Design review of a minibinder against a bacterial DUF2203 family protein

The target is a bacterial DUF2203 family protein, with this sequence: MSDFQEKKYSIKEAEALIPGLKKDFEEIVELKKKLDDIGFDIVYGTFREGCSPNGTGSLPQDFLDFCGIIENNFHKVGILLRSLDEGIVDFPAKRGKDDVFITWIYPESKINYWYFPEEGYQEKKSIVDF

The starting design is an 85-residue minibinder: RREDLRRAARILRNLLGRVEDLSQARAVYRHFLTIVLPRALKRAGIKNRYRVYRIFKRKGERVFAEASSAEEAGRRLLEFFAEQF

Predicted structure:
């Protein structure tokens, strides 16, 4: 049975992961470029019209590799890839008794924001107020 | 709102229809949770997207622990999605 308690990160723990996350983002961007080159849309999980190879049932290996990075580097460690395009990553954290997110934005060297999940990312606050 | 969520359901159905085994089904579902679902919730105006994400993540964990085939897992996940929206 899955425990509903997720790993909570301190700012220090999350910042220690930043070098690895930068590499993950670069790898993900490269896989996305390869998929774009063959006309495969990662959002819809399909080839664009006129781009499909003769076999229409199988998923490209580059897409499956992309999915593997998401699973191993984000889902398995409790890190949320909030936006691939904007380079936004959320870490579950605690602020006193409150469950919050602390947020890293690629390619910054530090965690600069936090927010309450129920308020949403647009209401992010400076980490100085943490 | 409803149309954004129906579109997400169609994307999920398409992805799950192309997987060859449970391992691919799991990978595809986690991609859906990370890339597709958050976009659909944002477009639908849902603000507490993390709570919805957790519900679907937990359902996926149960389905993939129990299912004996990609077909069974896909059917259960699509039924669950339909029940939520």
């Amino acid at each position: 049975m899955s425990d509903f308690q997720e790993k909570k990160y301190s700012i220090k723990e999350a910042e220690a992961l930043i070098p690895g996350l930068k590499k993950d983002f670069e790898e993900i961007v490269e896989l996305k470029k390869k998929l774009d080159d063959i006309g495969f849309d990662i959002v819809y999980g399909t080839f664009r019209e006129g781009c499909s190879p003769n076999g229409t049932g199988s998923l490209p290996q580059d897409f499956l590799d992309f999915c593997g990075i998401i699973e191993n580097n984000f889902h398995k460690v409790g890190i949320l890839l909030r936006s691939l395009d904007e380079g936004i990553v959320d870490f579950p954290a605690k602020r006193g008794k409150d469950d919050v997110f602390i947020t890293w934005i690629y390619p910054e060297s530090k965690i600069n924001y936090w927010y309450f999940p129920e308020e949403g990312y647009q209401e992010k606050k400076s980490i100085v107020d943490f | 709102r409803r149309e954004d969520l129906r579109r997400a359901a169609r994307i999920l159905r398409n992805l799950l229809g192309r997987v060859e085994d449970l391992s691919q089904a799991r990978a595809v579902y986690r991609h859906f949770l990370t890339i597709v679902l958050p976009r659909a919730l944002k477009r639908a105006g849902i603000k507490n997207r993390y709570r919805v994400y957790r519900i679907f993540k937990r359902k996926g964990e149960r389905v993939f622990a129990e299912a004996s085939s990609a077909e069974e897992a896909g059917r259960r996940l699509l039924e669950f999605f339909a029940e939520q929206f």

All structures and binding effects described here are predicted by computation, and none is measured in a laboratory.

Carrying R18Y/V28M/Y53K, the binder is predicted to be far weaker than the starting design, which stays the incumbent. Before the changes, binder Arg18 on helix 1 lies against target Gly57 and Leu59, and Val28 on helix 2 grazes target Leu59 and Phe63. Tyr53 on helix 3 hydrogen-bonds to target His75 and packs against it and Leu80. The variant cannot be placed reliably, so its new contacts are unknown.

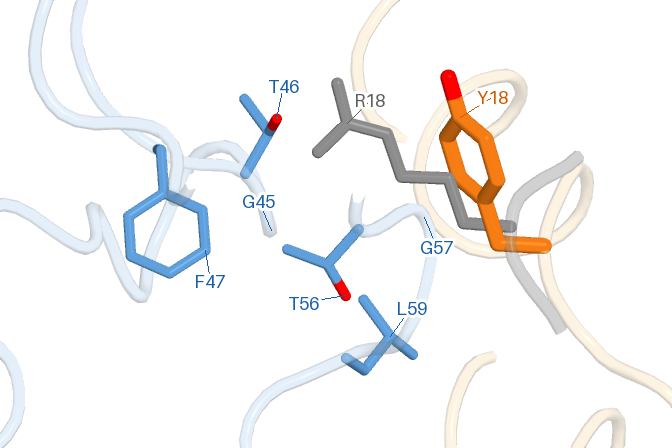
R18Y is shown with the old side chain in gray, the new one in orange and target residues, including Gly57 and Leu59, in blue. The close-ups each come from a single predicted structure, whose polar contacts are dashed; the discussion ignores those that don't recur across predictions.

Checked in silico, T34Y/Y53S looks like a downgrade. On binder helix 2, Tyr34 keeps threonine's contact with target Ile70 and its hydrogen bond to His75, but trades Leu81 for packing against Phe74 and His75. Binder Ser53 loses the tyrosine's hold on target His75 and Leu80. Either loss of leucine packing could contribute.

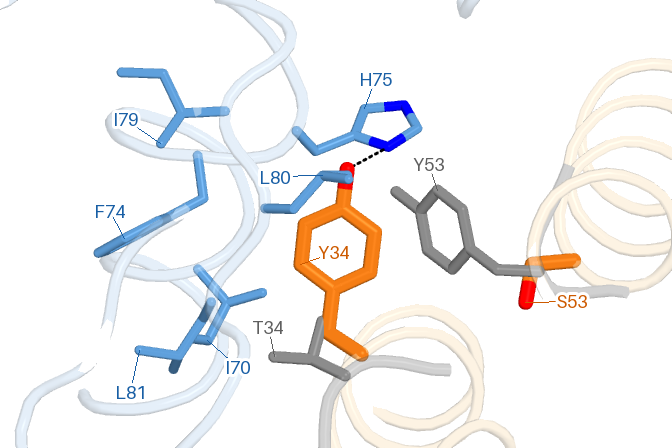
T34Y/Y53S is shown with target Ile70, Phe74, His75, Leu80 and Leu81.

The takeaway for L15I/R39H is that predicted binding deteriorates. On helix 1, binder Ile15 keeps target Gly45 but loses Phe63, perhaps because isoleucine branches closer to the backbone. On helix 2, His39 only brushes target Val43, where arginine packs, and Tyr44. Target His75 gains a hydrogen bond from binder Arg30 but loses one from Thr34, along with Tyr53's packing.

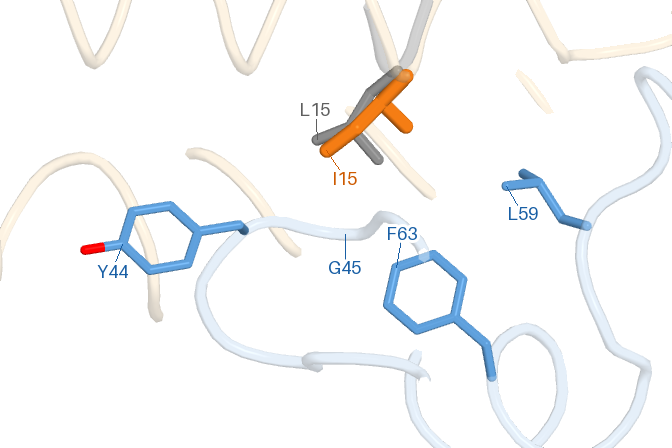
L15I is shown with target Tyr44, Gly45, Leu59 and Phe63.

In this binder, R18A/R39Y/Y50N sharply reduces predicted binding. The changes replace both the arginine against target Gly57 and Leu59 and the one against Val43. They also remove the ring of binder Tyr50, on helix 3, from target Leu80, Phe101 and Pro117. Without a dependable model of the complex, what takes their place is unclear.

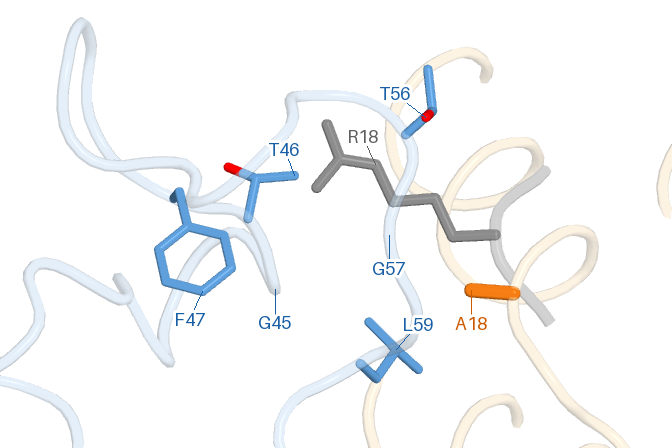
R18A is shown with target Gly45, Gly57 and Leu59.

With I11M/R18T, the modelled binder may well hold the target less avidly. Binder Met11, on helix 1, meets target Tyr44 as isoleucine does. The shorter Thr18 keeps target Leu59 but no longer reaches Gly57, which makes it the more visible suspect, although the two changes are not separated.

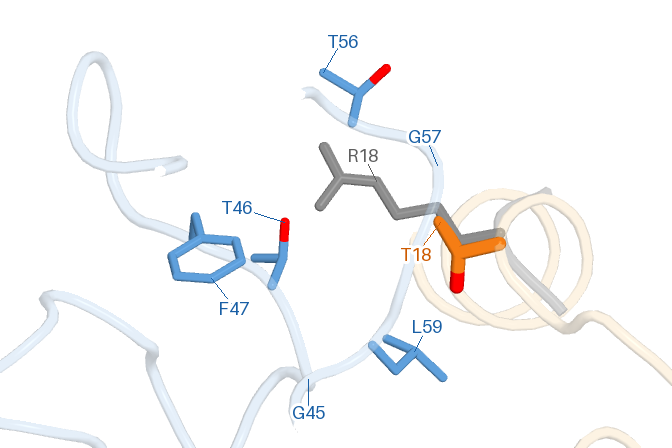
R18T is shown with target Thr56, Gly57 and Leu59.

If R58L/E61Q is made, binding is expected to be comparable. On binder helix 3, Arg58 rests on target Phe4 and Glu61 skims target Ser2, and neither replacement keeps a lasting contact. Target His75 also loses its hydrogen bond from binder Thr34 and its packing with Tyr53, so those two losses need not be costly. The incumbent stays.

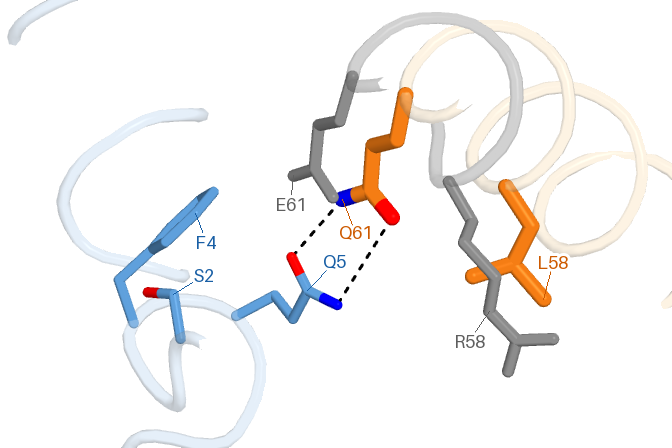
R58L/E61Q is shown with target Ser2, Phe4 and Gln5.

Carrying E20S/R58H, the binder is predicted to be about as strong as the incumbent, and is not kept. Ser20, in a binder loop, gives up glutamate's hydrogen bond to target Ser58. Binder His58 leaves target Phe4 and only grazes Ser2. Both original contacts appear dispensable.

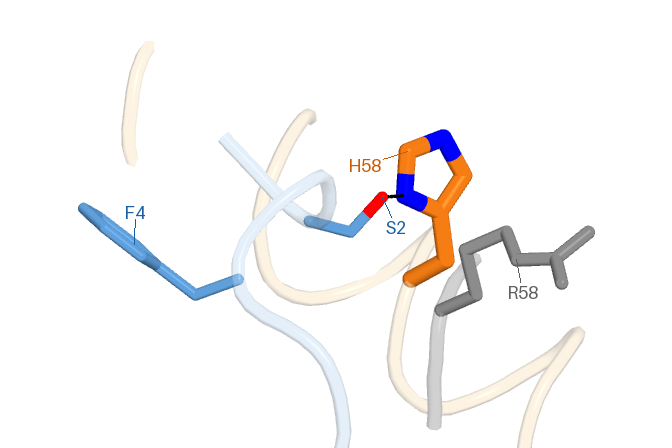
R58H is shown with target Ser2 and Phe4.

Checked in silico, R18W/Y53H looks like a large downgrade. No trustworthy bound arrangement emerges. Tryptophan may be too bulky beside the target loop bearing Gly57 and Leu59, while histidine may be too short and polar to match tyrosine against target His75 and Leu80.

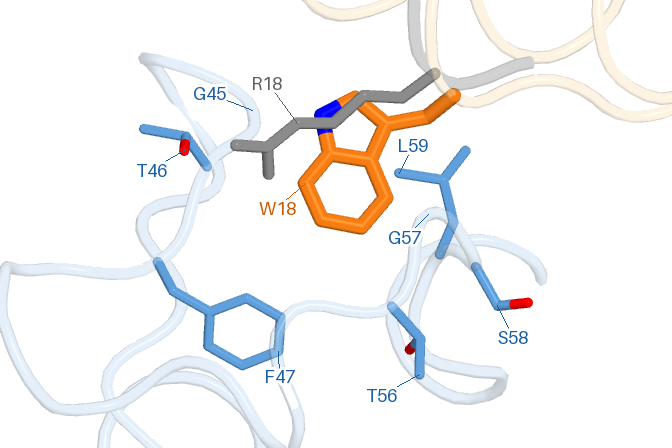
R18W is shown with target Gly57, Ser58 and Leu59.

The takeaway for E20V/Y50G is that computed binding deteriorates severely. The variant's placement is uncertain. Since binder Glu20's hydrogen bond to target Ser58 already looks dispensable, suspicion leans toward Gly50. It has no side chain to offer target Leu80, Phe101 and Pro117, and its flexibility could loosen helix 3.

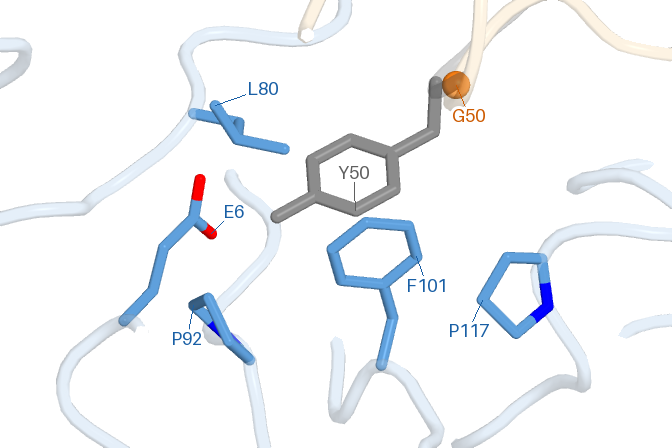
Y50G is shown with target Leu80, Phe101 and Pro117, the variant overlaid on the earlier design's pose.

In this binder, R18V/A27F reduces predicted binding. Binder Val18 retains target Gly57 and Leu59. On helix 2, Phe27 presses against target Cys67, Gly68 and Glu71, where alanine only skims Cys67 and Glu71. Target His75 again swaps binder Thr34's hydrogen bond for Arg30's and loses Tyr53's packing. The added ring may shift the helix, but the contacts give no clear cause.

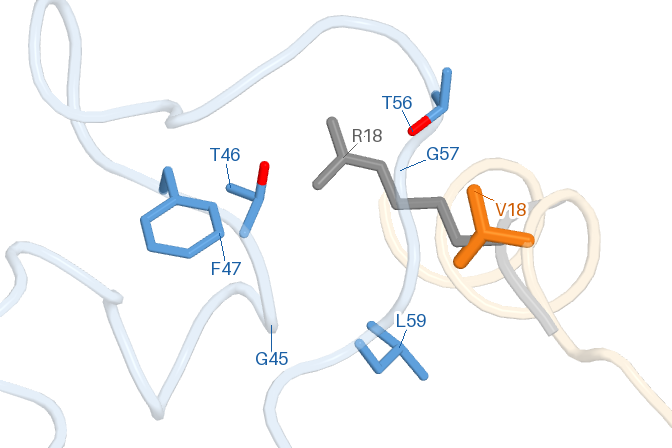
R18V is shown with target Gly45, Gly57 and Leu59.

With R18K/I35F, the modelled binder may well hold the target more avidly, and it becomes the incumbent. Binder Lys18 preserves the contacts with target Gly57 and Leu59. On helix 2, Phe35 leaves isoleucine's partner, target Val43, for Phe66, Ile70 and Leu81, and binder Arg26 gains a salt bridge to target Glu71. Burying a ring in that hydrophobic patch is a plausible explanation, though neither change is tested alone.

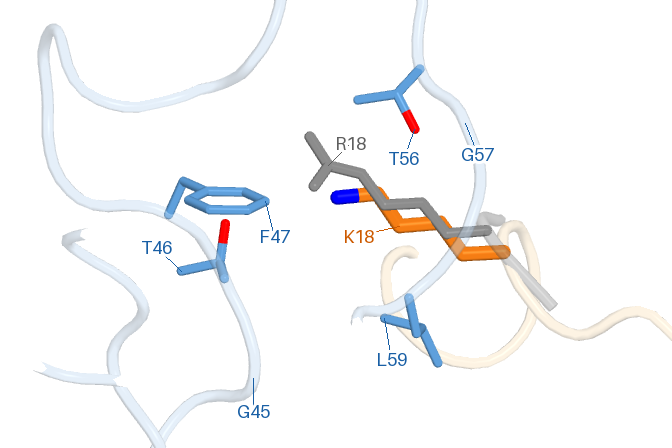
R18K is shown with target Thr56, Gly57 and Leu59.

If A27L/R39Q/Y50A is made, binding is expected to be about the same, and the incumbent stands. Binder Leu27 makes fuller contact with target Cys67 and Glu71, while Arg26 loses its salt bridge. Binder Gln39 lets go of target Val43, and Ala50 gives up target Leu80, Phe101 and a hydrogen bond to Glu6. Tyr50 is therefore replaceable in this setting. Leu27 may compensate, or alanine may support the helix better than glycine or asparagine does.

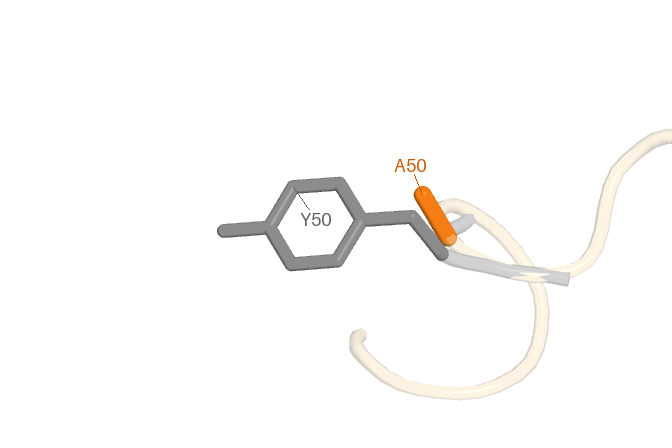
Y50A is shown with the old binder overlaid on the new pose and no target residue near enough to draw.

Carrying R39V/K42W, the binder is predicted to be weaker than the incumbent. On helix 2, Val39 loses target Val43, and Trp42 loses lysine's faint touch on target Gln122 without finding a partner. Binder His31 also loses a hydrogen bond to the backbone of target Val43. Given that Gln39 is tolerated, this may matter more than the lost arginine packing.

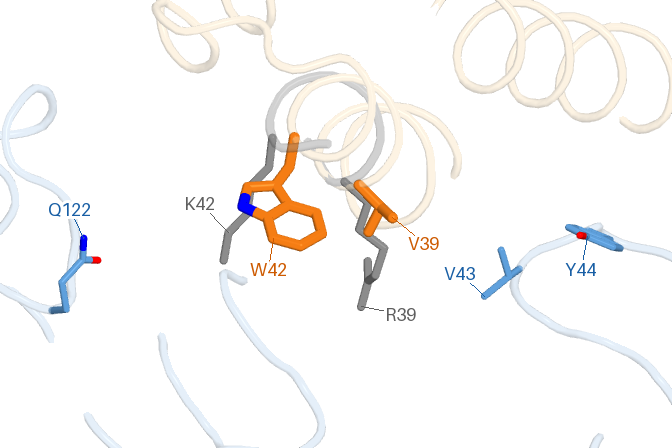
R39V/K42W is shown with target Val43, Tyr44 and Gln122.

Checked in silico, R39F/E61Y looks like a downgrade. Binder Phe39 leaves target Val43 and scarcely reaches Arg82, while binder Tyr61 exchanges a glancing contact with target Ser2 for packing against Phe4. That new contact brings no net gain, consistent with the target's N-terminal loop contributing little here.

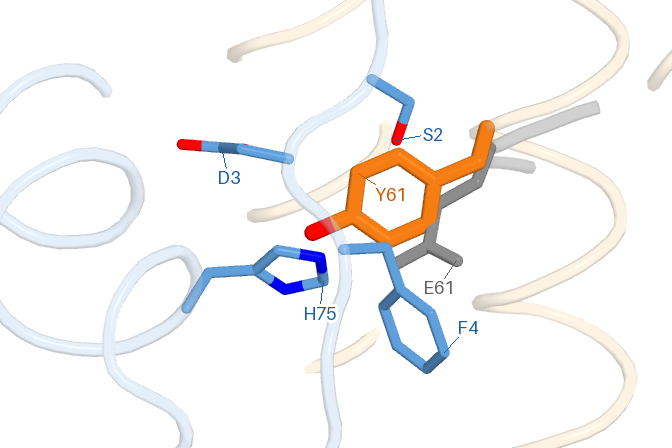
E61Y is shown with target Ser2, Asp3, Phe4 and His75.

The takeaway for K18Q/R54L/K59E is that predicted binding improves, and all three changes carry forward. Binder Gln18 still meets target Gly57 and Leu59, so that contact needs no positive charge. On helix 3, Leu54 settles against target Phe4, whereas arginine only brushes Glu6. Binder position 59 has no stable contact before or after, and Tyr50 loses its hydrogen bond to target Glu6. The gain could reflect the new packing or the binder's reduced positive charge.

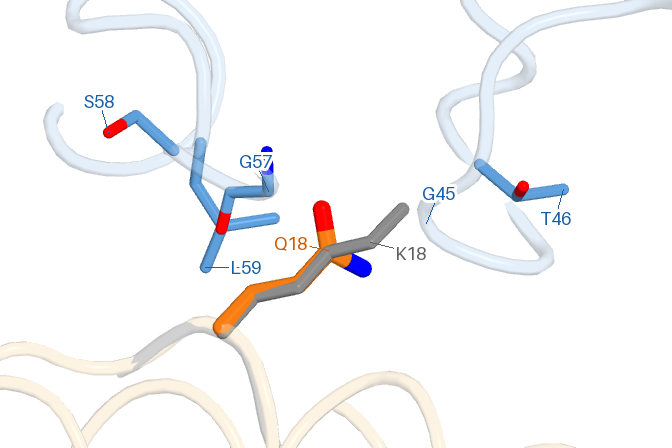
K18Q is shown with target Gly57, Ser58 and Leu59.

In this binder, L33R/K57E greatly reduces predicted binding. In the incumbent, Leu33 on helix 2 lightly touches target His75, and Lys57 on helix 3 lies against His75 and hydrogen-bonds to its backbone. Glutamate cannot donate such a bond, and arginine may crowd the site, but the variant yields no reliable complex to confirm either idea.

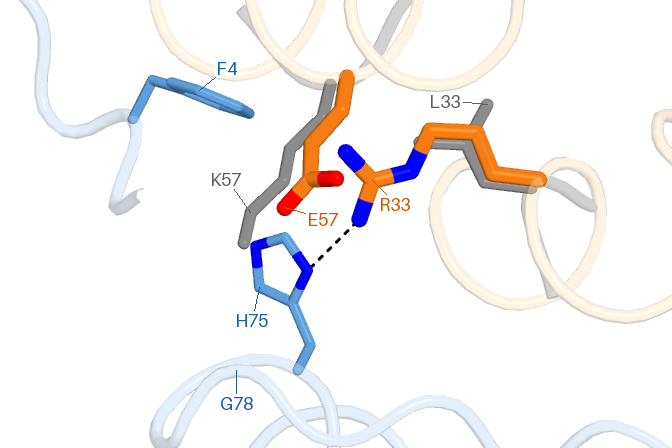
L33R/K57E is shown with target Phe4, His75 and Gly78.

With L15F/Q18W/R58F, the modelled binder may well hold the target far less avidly. Rings replace binder Leu15 at target Gly45 and Phe63, Gln18 at target Gly57 and Leu59, and Arg58 at target Phe4. How the variant would sit is unresolved. The same happens with every large aromatic tried at position 18, which suggests limited room there, although other changes always accompany it.

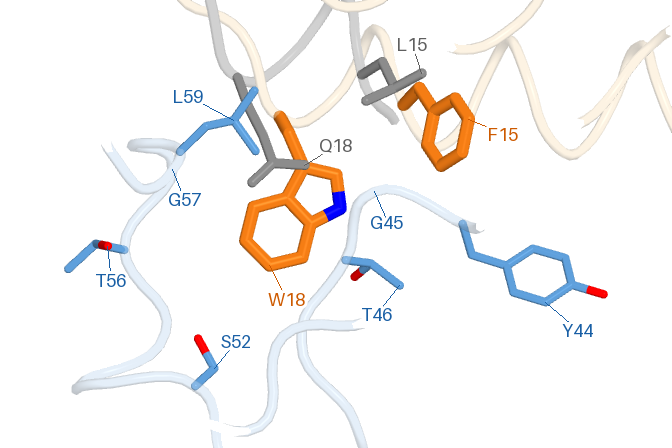
L15F/Q18W is shown with target Tyr44, Gly45, Gly57 and Leu59.

If Q18R/F35I/Y50R is made, binding is expected to be much poorer. Binder Ile35 keeps target Leu81 but abandons Phe66 and Ile70 for Val43, and binder Arg18 reaches only target Leu59. Binder Arg50 trades target Leu80 and Phe101 for a salt bridge with Glu6, close to the like charge of target Lys8. Elsewhere on the binder, Arg26 loses its salt bridge and Arg39 its packing, while Glu20 regains its bond to target Ser58. The new polar contacts seem a poor exchange for hydrophobic burial.

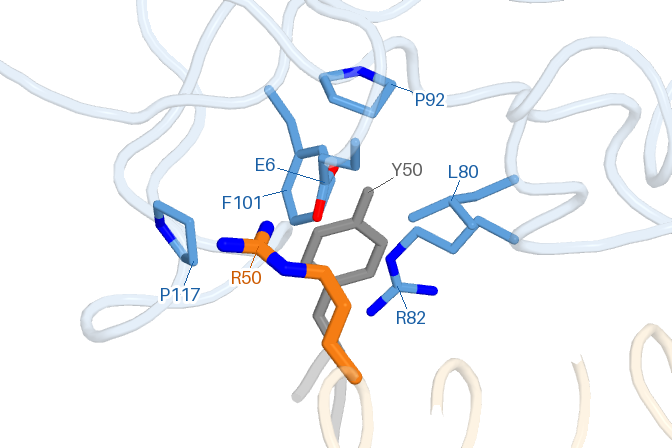
Y50R is shown with target Glu6, Leu80, Arg82 and Phe101.

Carrying D4Y/R30A, the binder is predicted to be far stronger than the incumbent, and replaces it. Binder position 4, on helix 1, has no lasting target contact with either side chain. On helix 2, Arg30 forms a salt bridge with target Glu71 but sits near the positive Lys76. Ala30 keeps the packing against target Glu71 and His75 without that repulsion. Binder Thr34 gains target Leu81 and Phe35 gains target Leu84, while His31 loses its packing against target Val43. The smaller residue may let helix 2 seat more closely, though a contribution from Tyr4 cannot be excluded.

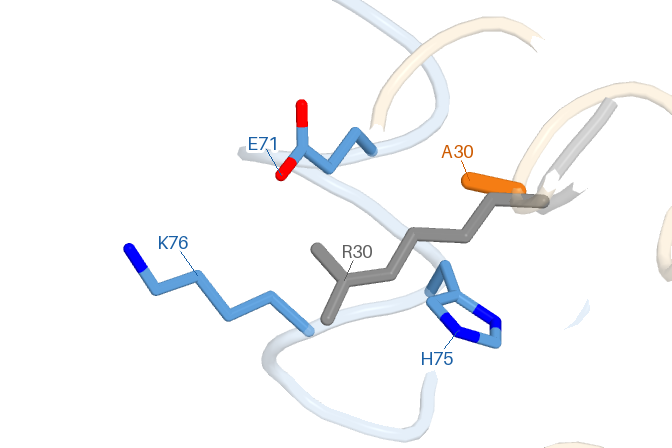
R30A is shown with target Glu71, His75 and Lys76.

This variant is the best overall. It differs from the start by D4Y/R18Q/R30A/I35F/R54L/K59E and is predicted to bind far better, with a confidently modelled interface. Its sequence is: RREYLRRAARILRNLLGQVEDLSQARAVYAHFLTFVLPRALKRAGIKNRYRVYLIFKREGERVFAEASSAEEAGRRLLEFFAEQF

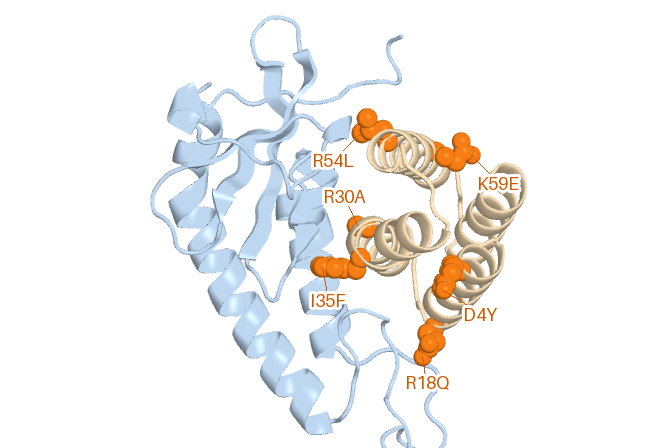
The final complex shows the target in pale blue, the binder in pale orange and the side chains that differ from the start as orange spheres.

The predictions favor a binder whose helix 2 fits closely against the target's helical face. That means an aromatic at binder position 35 for target Phe66, Ile70, Leu81 and Leu84, with Thr34 alongside, and a small neutral residue at binder position 30. Binder Arg26 can supply the salt bridge to target Glu71. Binder His31, never varied, packs against target Phe63, Phe66 and Cys67 and hydrogen-bonds to the backbone of Ile42 and Val43.

On helix 1, they favor Leu15 against target Phe63 and a flexible glutamine or lysine at position 18 along target Gly57 and Leu59. On helix 3, they favor keeping Tyr53 and Lys57 as hydrogen-bond partners for target His75. Binder Tyr50 covers target Leu80 and Phe101, although alanine is tolerated in one combination, and binder positions 20 and 58 look less demanding.

The predictions argue against large aromatics or short side chains at binder position 18, a positive charge beside target Lys76, and glycine, asparagine or arginine at binder position 50. They also disfavor rings or valine at binder position 39. Because every variant combines changes, each of these preferences remains an inference.